A binder for this site on human Pleckstrin homology-like domain family B member 1 (PHLDB1) faced a mixed chemical problem. The site offered a strand edge with backbone groups available for hydrogen bonding, and beside it a helix on which nonpolar side chains lay among acidic and basic ones. The binder was a nanobody, and residues were numbered sequentially along each chain rather than by an antibody scheme. All structures and binding outcomes were computed, not measured.

Target sequence: SKVCRGYLVKMGGKIKSWKKRWFVFDRLKRTLSYYVDKHETKLKGVIYFQAIEEVYYDHLRSAAKKRFFRFTMVTESPNPALTFCVKTHDRLYYMVAPSAEAMRIWMDVIVTGAE

Starting nanobody sequence: EVQLVESGGGLVQPGGSLRLSCAASGFDFDTYWMSWVRQAPGKGLEWIGRIFSHGSTSYNPSLKSLVTISRDNSKNTLYLQMNSLRAEDTATYYCAKDIKFIKNKKTGETTQYMDVWGQGTTVTVSS

Computed backbone of the complex, before any changes:
């Protein structure tokens, strides 16, 4: 398929909280864009395929090394088993899929785009 | 405990074919990308290819015409079919749980990170 659409939960850029966004993977435009909702009227960001440096599972094993003290911290993923990461030069995106099947689909399509 | 066990290696004549198997246990096999990697005697590791969770594949361009990777998610088994084998294909072949895609922006080369590897199975191509 040339396009993949769906909701993912992601960590916000400026305000560090988990936000539900409508993601659109578009092989022709070579972008992974995300919007406020499925109506696609308010664009919140664009990840260009050529900007993708890493895509990986199990971010939580890496995150487990962050023993923040307890008191002021980036919240753990609401569902660590369904979390994957996309790294660009400027940012690390943490994304939580609604199901294992959705995570498999999104990781697969994103990597095929970045290849 | 995550385990990967390769089998099917052995001696094969040049021009021959061989299918390697990798039995997986201890994790949700369906969820993860899997890779095959080989190491010829005295050489470094050479990535053969990746199979995505739904069955599509991405191959090392230099090996693409020689190999086919497949998976049977109902049996937790990964396969490597090799055809038209040559002496330079002599190597230990490993399956690995592939958890990270990496692209080098300067060279365009891709690399992978695998957290669990099998023990390997040895293929010898000789007359």
């Amino acid at each position: 398929s040339k396009v993949c659409r769906g909701y993912l939960v992601k960590m916000g850029g400026k305000i560090k909280s988990w936000k539900k966004r409508w993601f659109v993977f578009d092989r022709l435009k070579r972008t992974l864009s995300y919007y406020v909702d499925k109506h696609e009227t308010k664009l919140k960001g664009v990840i260009y395929f050529q900007a993708i440096e890493e895509v990986y599972y199990d971010h939580l094993r890496s995150a487990a090394k962050k023993r923040f003290f307890r008191f002021t911290m980036v919240t753990e993923s609401p569902n660590p088993a369904l979390t994957f990461c996309v790294k660009t030069h400027d940012r690390l995106y943490y994304m939580v899929a609604p199901s294992a099947e959705a995570m498999r689909i999104w990781m697969d399509v994103i990597v095929t785009g970045a290849e | 405990e995550v385990q990967l066990v390769e089998s099917g290696g052995g001696l094969v004549q040049p021009g021959g074919s061989l299918r390697l198997s990798c039995a997986a246990s201890g994790f949700d096999f369906d969820t993860y990308w899997m890779s095959w990697v080989r190491q010829a005697p005295g050489k470094g590791l050479e990535w053969i290819g990746r199979i995505f969770s739904h069955g599509s594949t991405s191959y090392n361009p230099s090996l693409k015409s020689l190999v086919t990777i497949s998976r049977d998610n109902s049996k937790n088994t990964l396969y490597l079919q090799m055809n038209s084998l040559r002496a330079e294909d002599t190597a230990t072949y490993y399956c690995a749980k592939d958890i990270k895609f990496i692209k080098n922006k300067k060279t365009g080369e891709t690399t992978q990170y695998m957290d669990v590897w099998g023990q390997g199975t040895t293929v010898t191509v000789s007359s």

In the starting model, the binder's CDR3 ran along the strand, where I99, F101 and K103 paired backbone to backbone with target Y57, V55 and E53, respectively. W33 of CDR1 lay between strand and helix, against target V55, Y57, M107 and V111. CDR2 faced the helix around target R104 and D108.

With the CDR3 change F101->K, predicted affinity fell sharply. Binder F101 had rested against target V55, V111, A114 and E115, whereas the lysine variant could not be placed reliably on the target. This largely nonpolar patch probably suited a ring much better than a flexible, charged side chain.

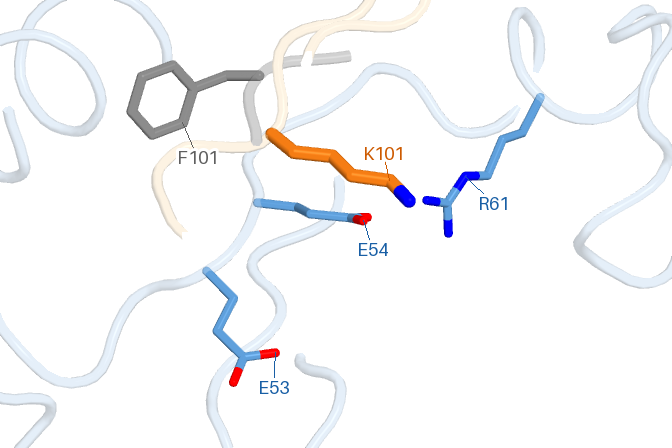
F101->K near target E53, E54 and R61, with the old binder laid onto the new pose; the old side chain is gray, the new one orange and target residues blue. In every panel, a dashed line is a polar contact in that particular model; the description keeps to bonds found in a majority of the models.

According to the prediction, the variant with D30->E in CDR1 and K100->V in CDR3 bound worse than the starting design. Binder E30 gained a salt bridge to target R104. V100 touched target Y56 and A64 but lacked the lysine's salt bridge to target E54, and binder W33 and I99 lost their hydrogen bonds to target Y57. These losses may have outweighed the gain, although the effects of the two changes could not be separated.

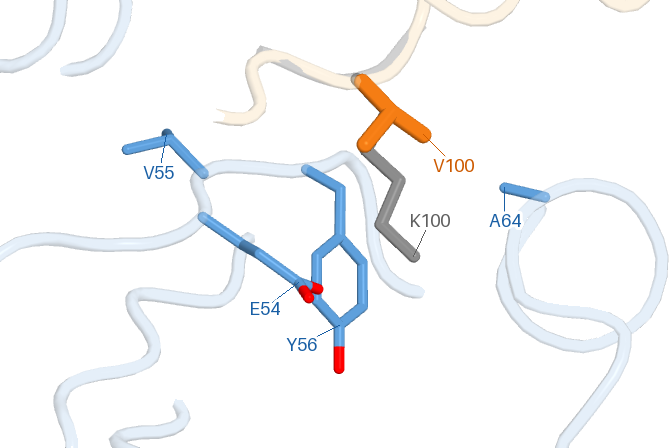
K100->V beside target E54, Y56 and A64.

As a variant of the starting design, K100->W was predicted to be about as effective a binder. The tryptophan exchanged the salt bridge for a hydrogen bond to target E54 and spread over target Y56, A64, K66 and F68. Its broader contact may have offset the loss of the charge pair and of hydrogen bonds elsewhere, including that between binder I99 and target Y57. The change was not kept.

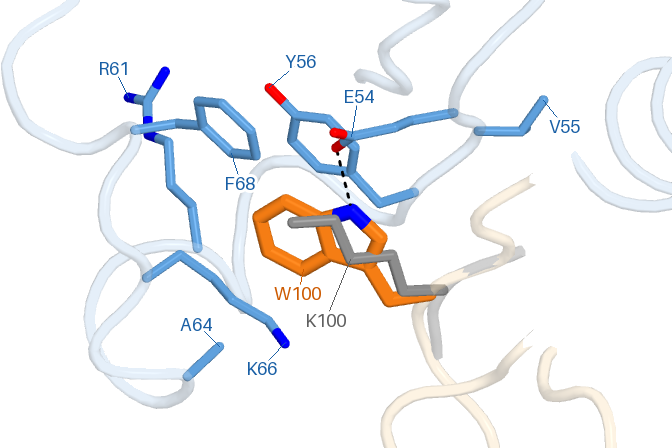
K100->W among target E54, Y56, A64, K66 and F68.

When H54->R and S58->N were made together in CDR2, predicted affinity rose. Binder H54 had only grazed target D108, whereas R54 formed a salt bridge and a backbone hydrogen bond with it and lay against target I105. N58 retained the serine's hydrogen bond to target E115, though binder R50 lost its salt bridge there. The new contacts were at position 54, but neither change was tested alone. This variant became the best design so far.

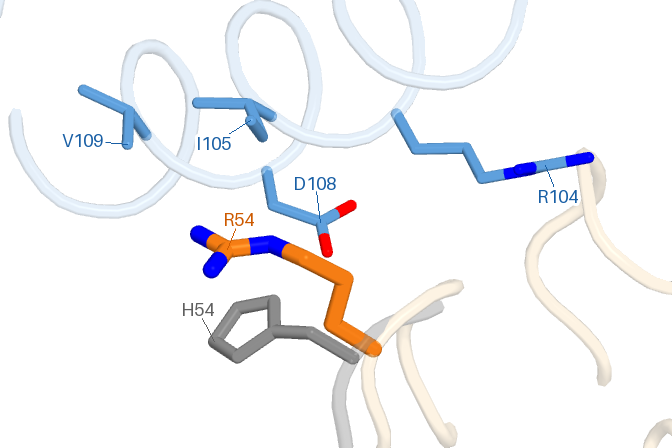
H54->R next to target R104, I105 and D108.

The K103->Y variant, altered in CDR3, was computed to bind far worse than the best design so far. Binder K103 had paired with the backbone of target E53 and hydrogen-bonded to the backbone of target A114. With tyrosine, no dependable binding arrangement emerged. A lysine's flexible, positive tip suits the carbonyls at a helix end, and a bulky ring probably could not take its place.

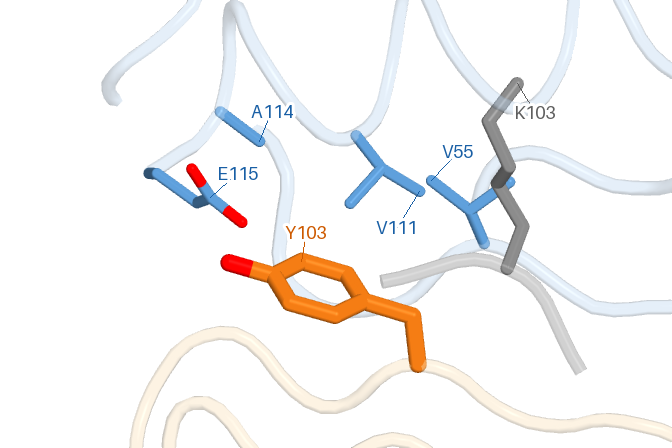
K103->Y near target V55, V111, A114 and E115, with the old binder laid onto the new pose.

Applied to the best design so far, R54->Y gave a stronger predicted binder. The tyrosine gave up the salt bridge to target D108 but kept the backbone hydrogen bond, and it lay against target R104 as well as I105. This suggested that covering the helix surface mattered more here than pairing charges. Removing a positive charge near target R104 may also have helped. Binder Y54 was carried forward.

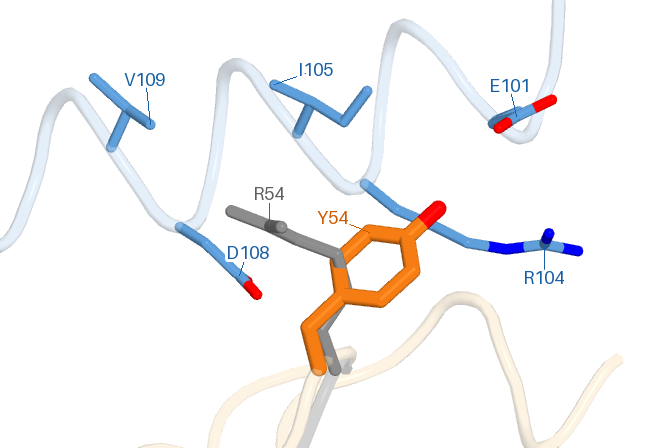
R54->Y alongside target R104, I105 and D108.

With Y32->S in CDR1 and Y54->E in CDR2, expected affinity dropped steeply. Binder Y32 had leaned on target Y57, and binder Y54 on target R104 and I105. Without those rings the modelled complex was too uncertain for contacts to be read. Lost aromatic surface and a new carboxylate near target D108 were both plausible causes.

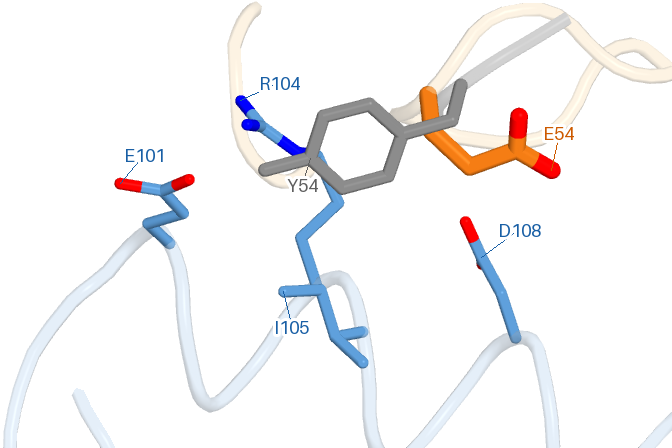
Binder Y54->E with target E101, R104, I105 and D108.

According to the prediction, the CDR3 variant with K97->R and K105->P bound better than the best design so far. Binder K97 had no consistent partner by this stage, and R97 only brushed target H59. P105 touched target E53 as the lysine had, while binder D30 gained contact with target R104. These small differences did not explain the result, although proline may have stiffened the loop. Both changes were kept.

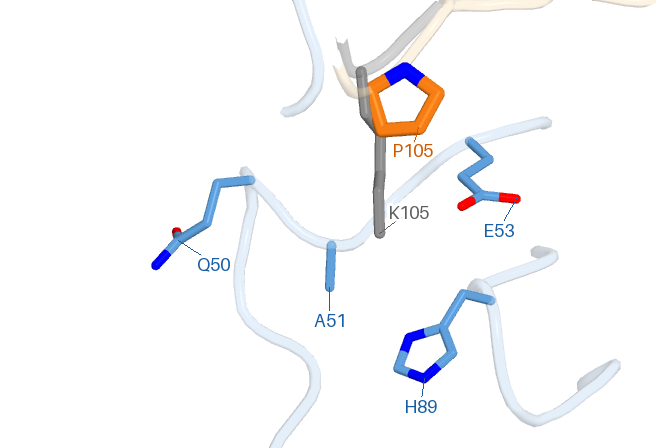
K105->P near target Q50, A51, E53 and H89.

Combining I99->Y and K100->E in CDR3 produced a much weaker predicted binder. Y99 preserved the backbone pairing with target Y57, but its side chain lay against target L60 and R61 instead of that ring. Binder E100 formed a salt bridge with target R61 in place of the lysine's bridge to target E54. Lost packing, an acid placed near target E54, or both could have accounted for the decline.

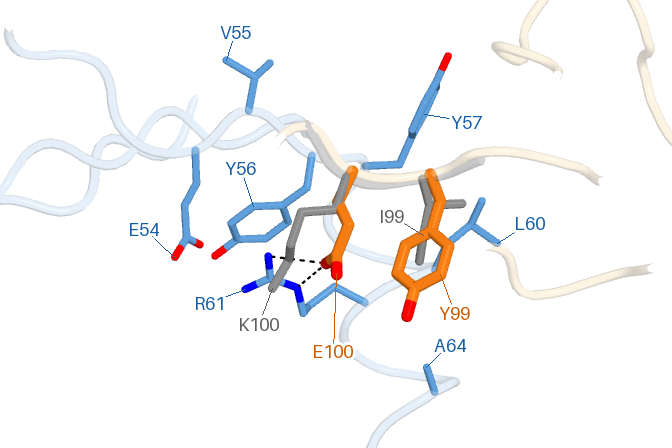
I99->Y and K100->E with target E54, Y56, Y57, L60 and R61.

After the single CDR2 change S53->V, computed affinity decreased greatly. Like serine, valine touched target R104 and made a backbone hydrogen bond to target D108, so its own contacts explained little. Nearby, binder D28 lost a salt bridge to R104 and binder D30 and T31 lost packing against it, although D30 gained a salt bridge there. A wholly nonpolar side chain may have been poorly suited to the space between these charged target residues.

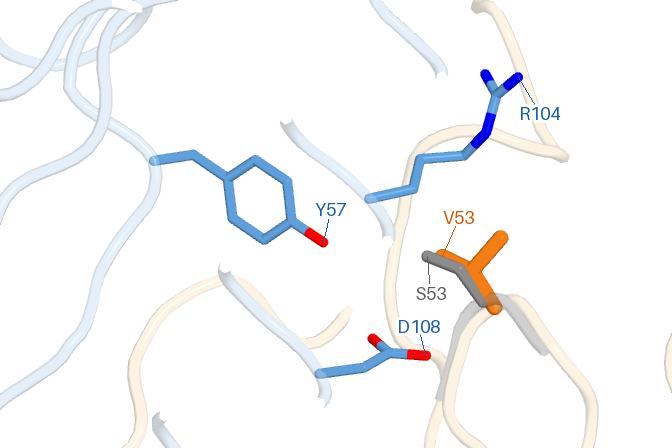
S53->V beside target Y57, R104 and D108.

The variant with S53->N and P105->A was predicted to bind about as well as the best design so far. Binder N53 added hydrogen bonds to target Y57, D108 and the backbone of R104, while A105 nearly lost the proline's contact with target E53. A gain and a loss may have cancelled, or both may have been minor. Neither change was retained.

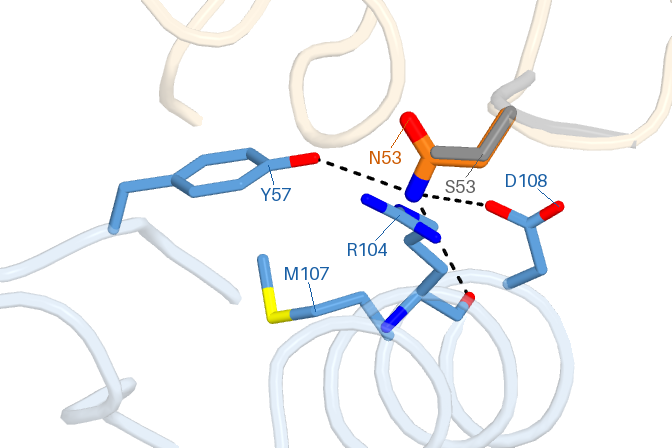
S53->N among target Y57, R104, M107 and D108.

As a variant of the best design so far, T31->L in CDR1 with S53->T in CDR2 was modelled as a stronger binder. L31 gave up the threonine's contacts with target R104 and reached target A100 and M103, while keeping the backbone hydrogen bond to target Y57. Binder T53 fitted against target R104 and D108 and hydrogen-bonded to both. Threonine is branched like valine but carries a hydroxyl, which pointed to polarity rather than shape as the earlier difficulty. Both changes were carried forward, with their separate contributions unknown.

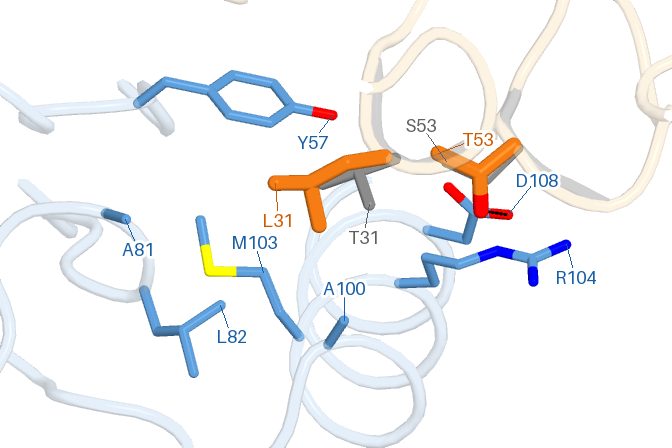
T31->L and S53->T with target Y57, A100, M103, R104 and D108.

With K100->L, predicted affinity decreased. Leucine lay against target E54, Y56 and R61 but could not form the lysine's salt bridge. Taken with the earlier variants, this suggested that target E54 favored a polar partner at this position. Lysine and tryptophan supplied one, whereas leucine, valine and glutamate did not.

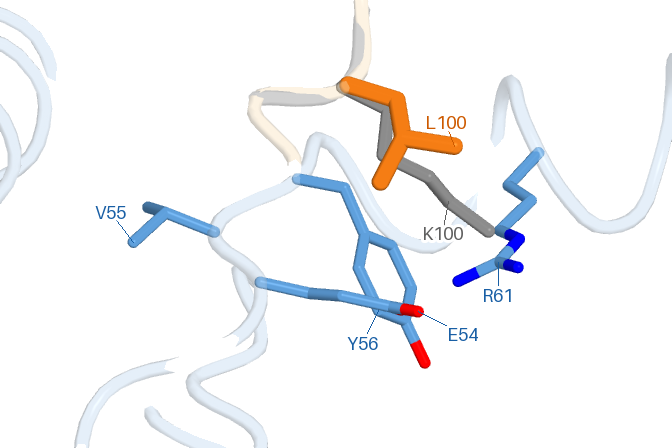
K100->L next to target E54, Y56 and R61.

According to the prediction, the variant with F52->Y in CDR2 and F101->H in CDR3 bound much like the best design so far. Binder Y52 added contact with target T112 and a hydrogen bond to target E115. H101 maintained the backbone pairing with target V55, but its side chain rested only on target V111. Gains at one position may have balanced losses at the other, and neither change was kept.

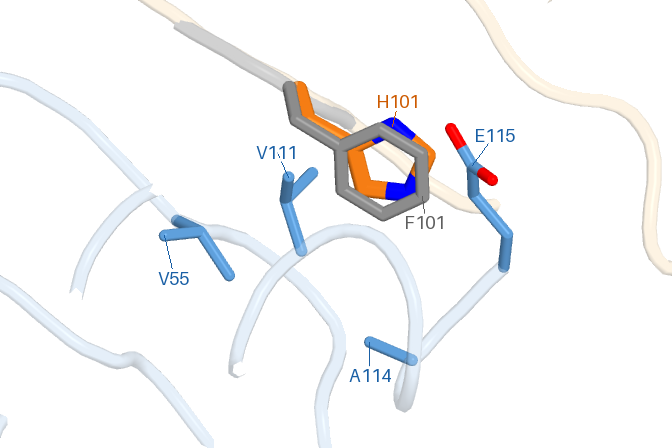
F101->H beside target V55, V111, A114 and E115.

The best design overall was the one obtained with T31->L and S53->T, and it was predicted to bind far better than the start. Relative to the starting sequence, it also carried H54->Y, S58->N, K97->R and K105->P. Its interface was modelled with confidence.

Final nanobody sequence: EVQLVESGGGLVQPGGSLRLSCAASGFDFDLYWMSWVRQAPGKGLEWIGRIFTYGSTNYNPSLKSLVTISRDNSKNTLYLQMNSLRAEDTATYYCARDIKFIKNPKTGETTQYMDVWGQGTTVTVSS

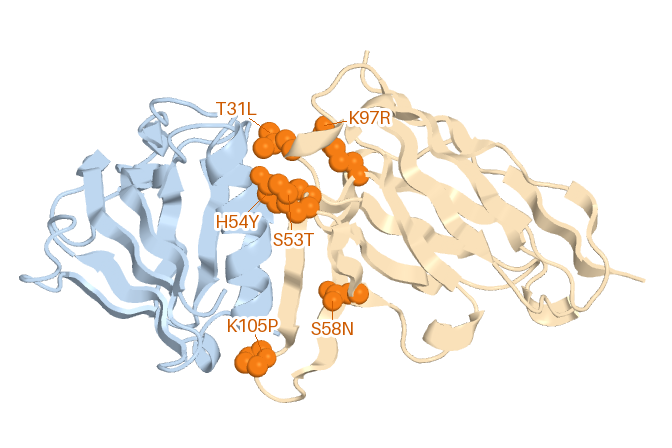
The whole final complex, with the target pale blue, the binder pale orange and the side chains that differ from the start as orange spheres.

For this target, the predictions favored a binder whose CDR3 backbone paired with the strand through positions 99, 101 and 103, with W33 spanning strand and helix. The preferred CDR3 side chains were isoleucine at 99 against target Y57, a positive charge or hydrogen-bond donor at 100 for target E54, a ring at 101 over target V111, and lysine at 103 reaching the backbone of target A114. Along the helix, they favored an aromatic residue at binder position 54 over target R104 and I105, and a small polar residue at 53 beside target D108. Leucine at binder position 31, asparagine at 58, arginine at 97 and proline at 105 were supported only as members of pairs. The predictions disfavored lysine at binder position 101, tyrosine at 103, and purely aliphatic side chains at 53 or 100. Less certainly, because these came in pairs, they also disfavored acids at binder positions 54 and 100, serine at 32 and tyrosine at 99.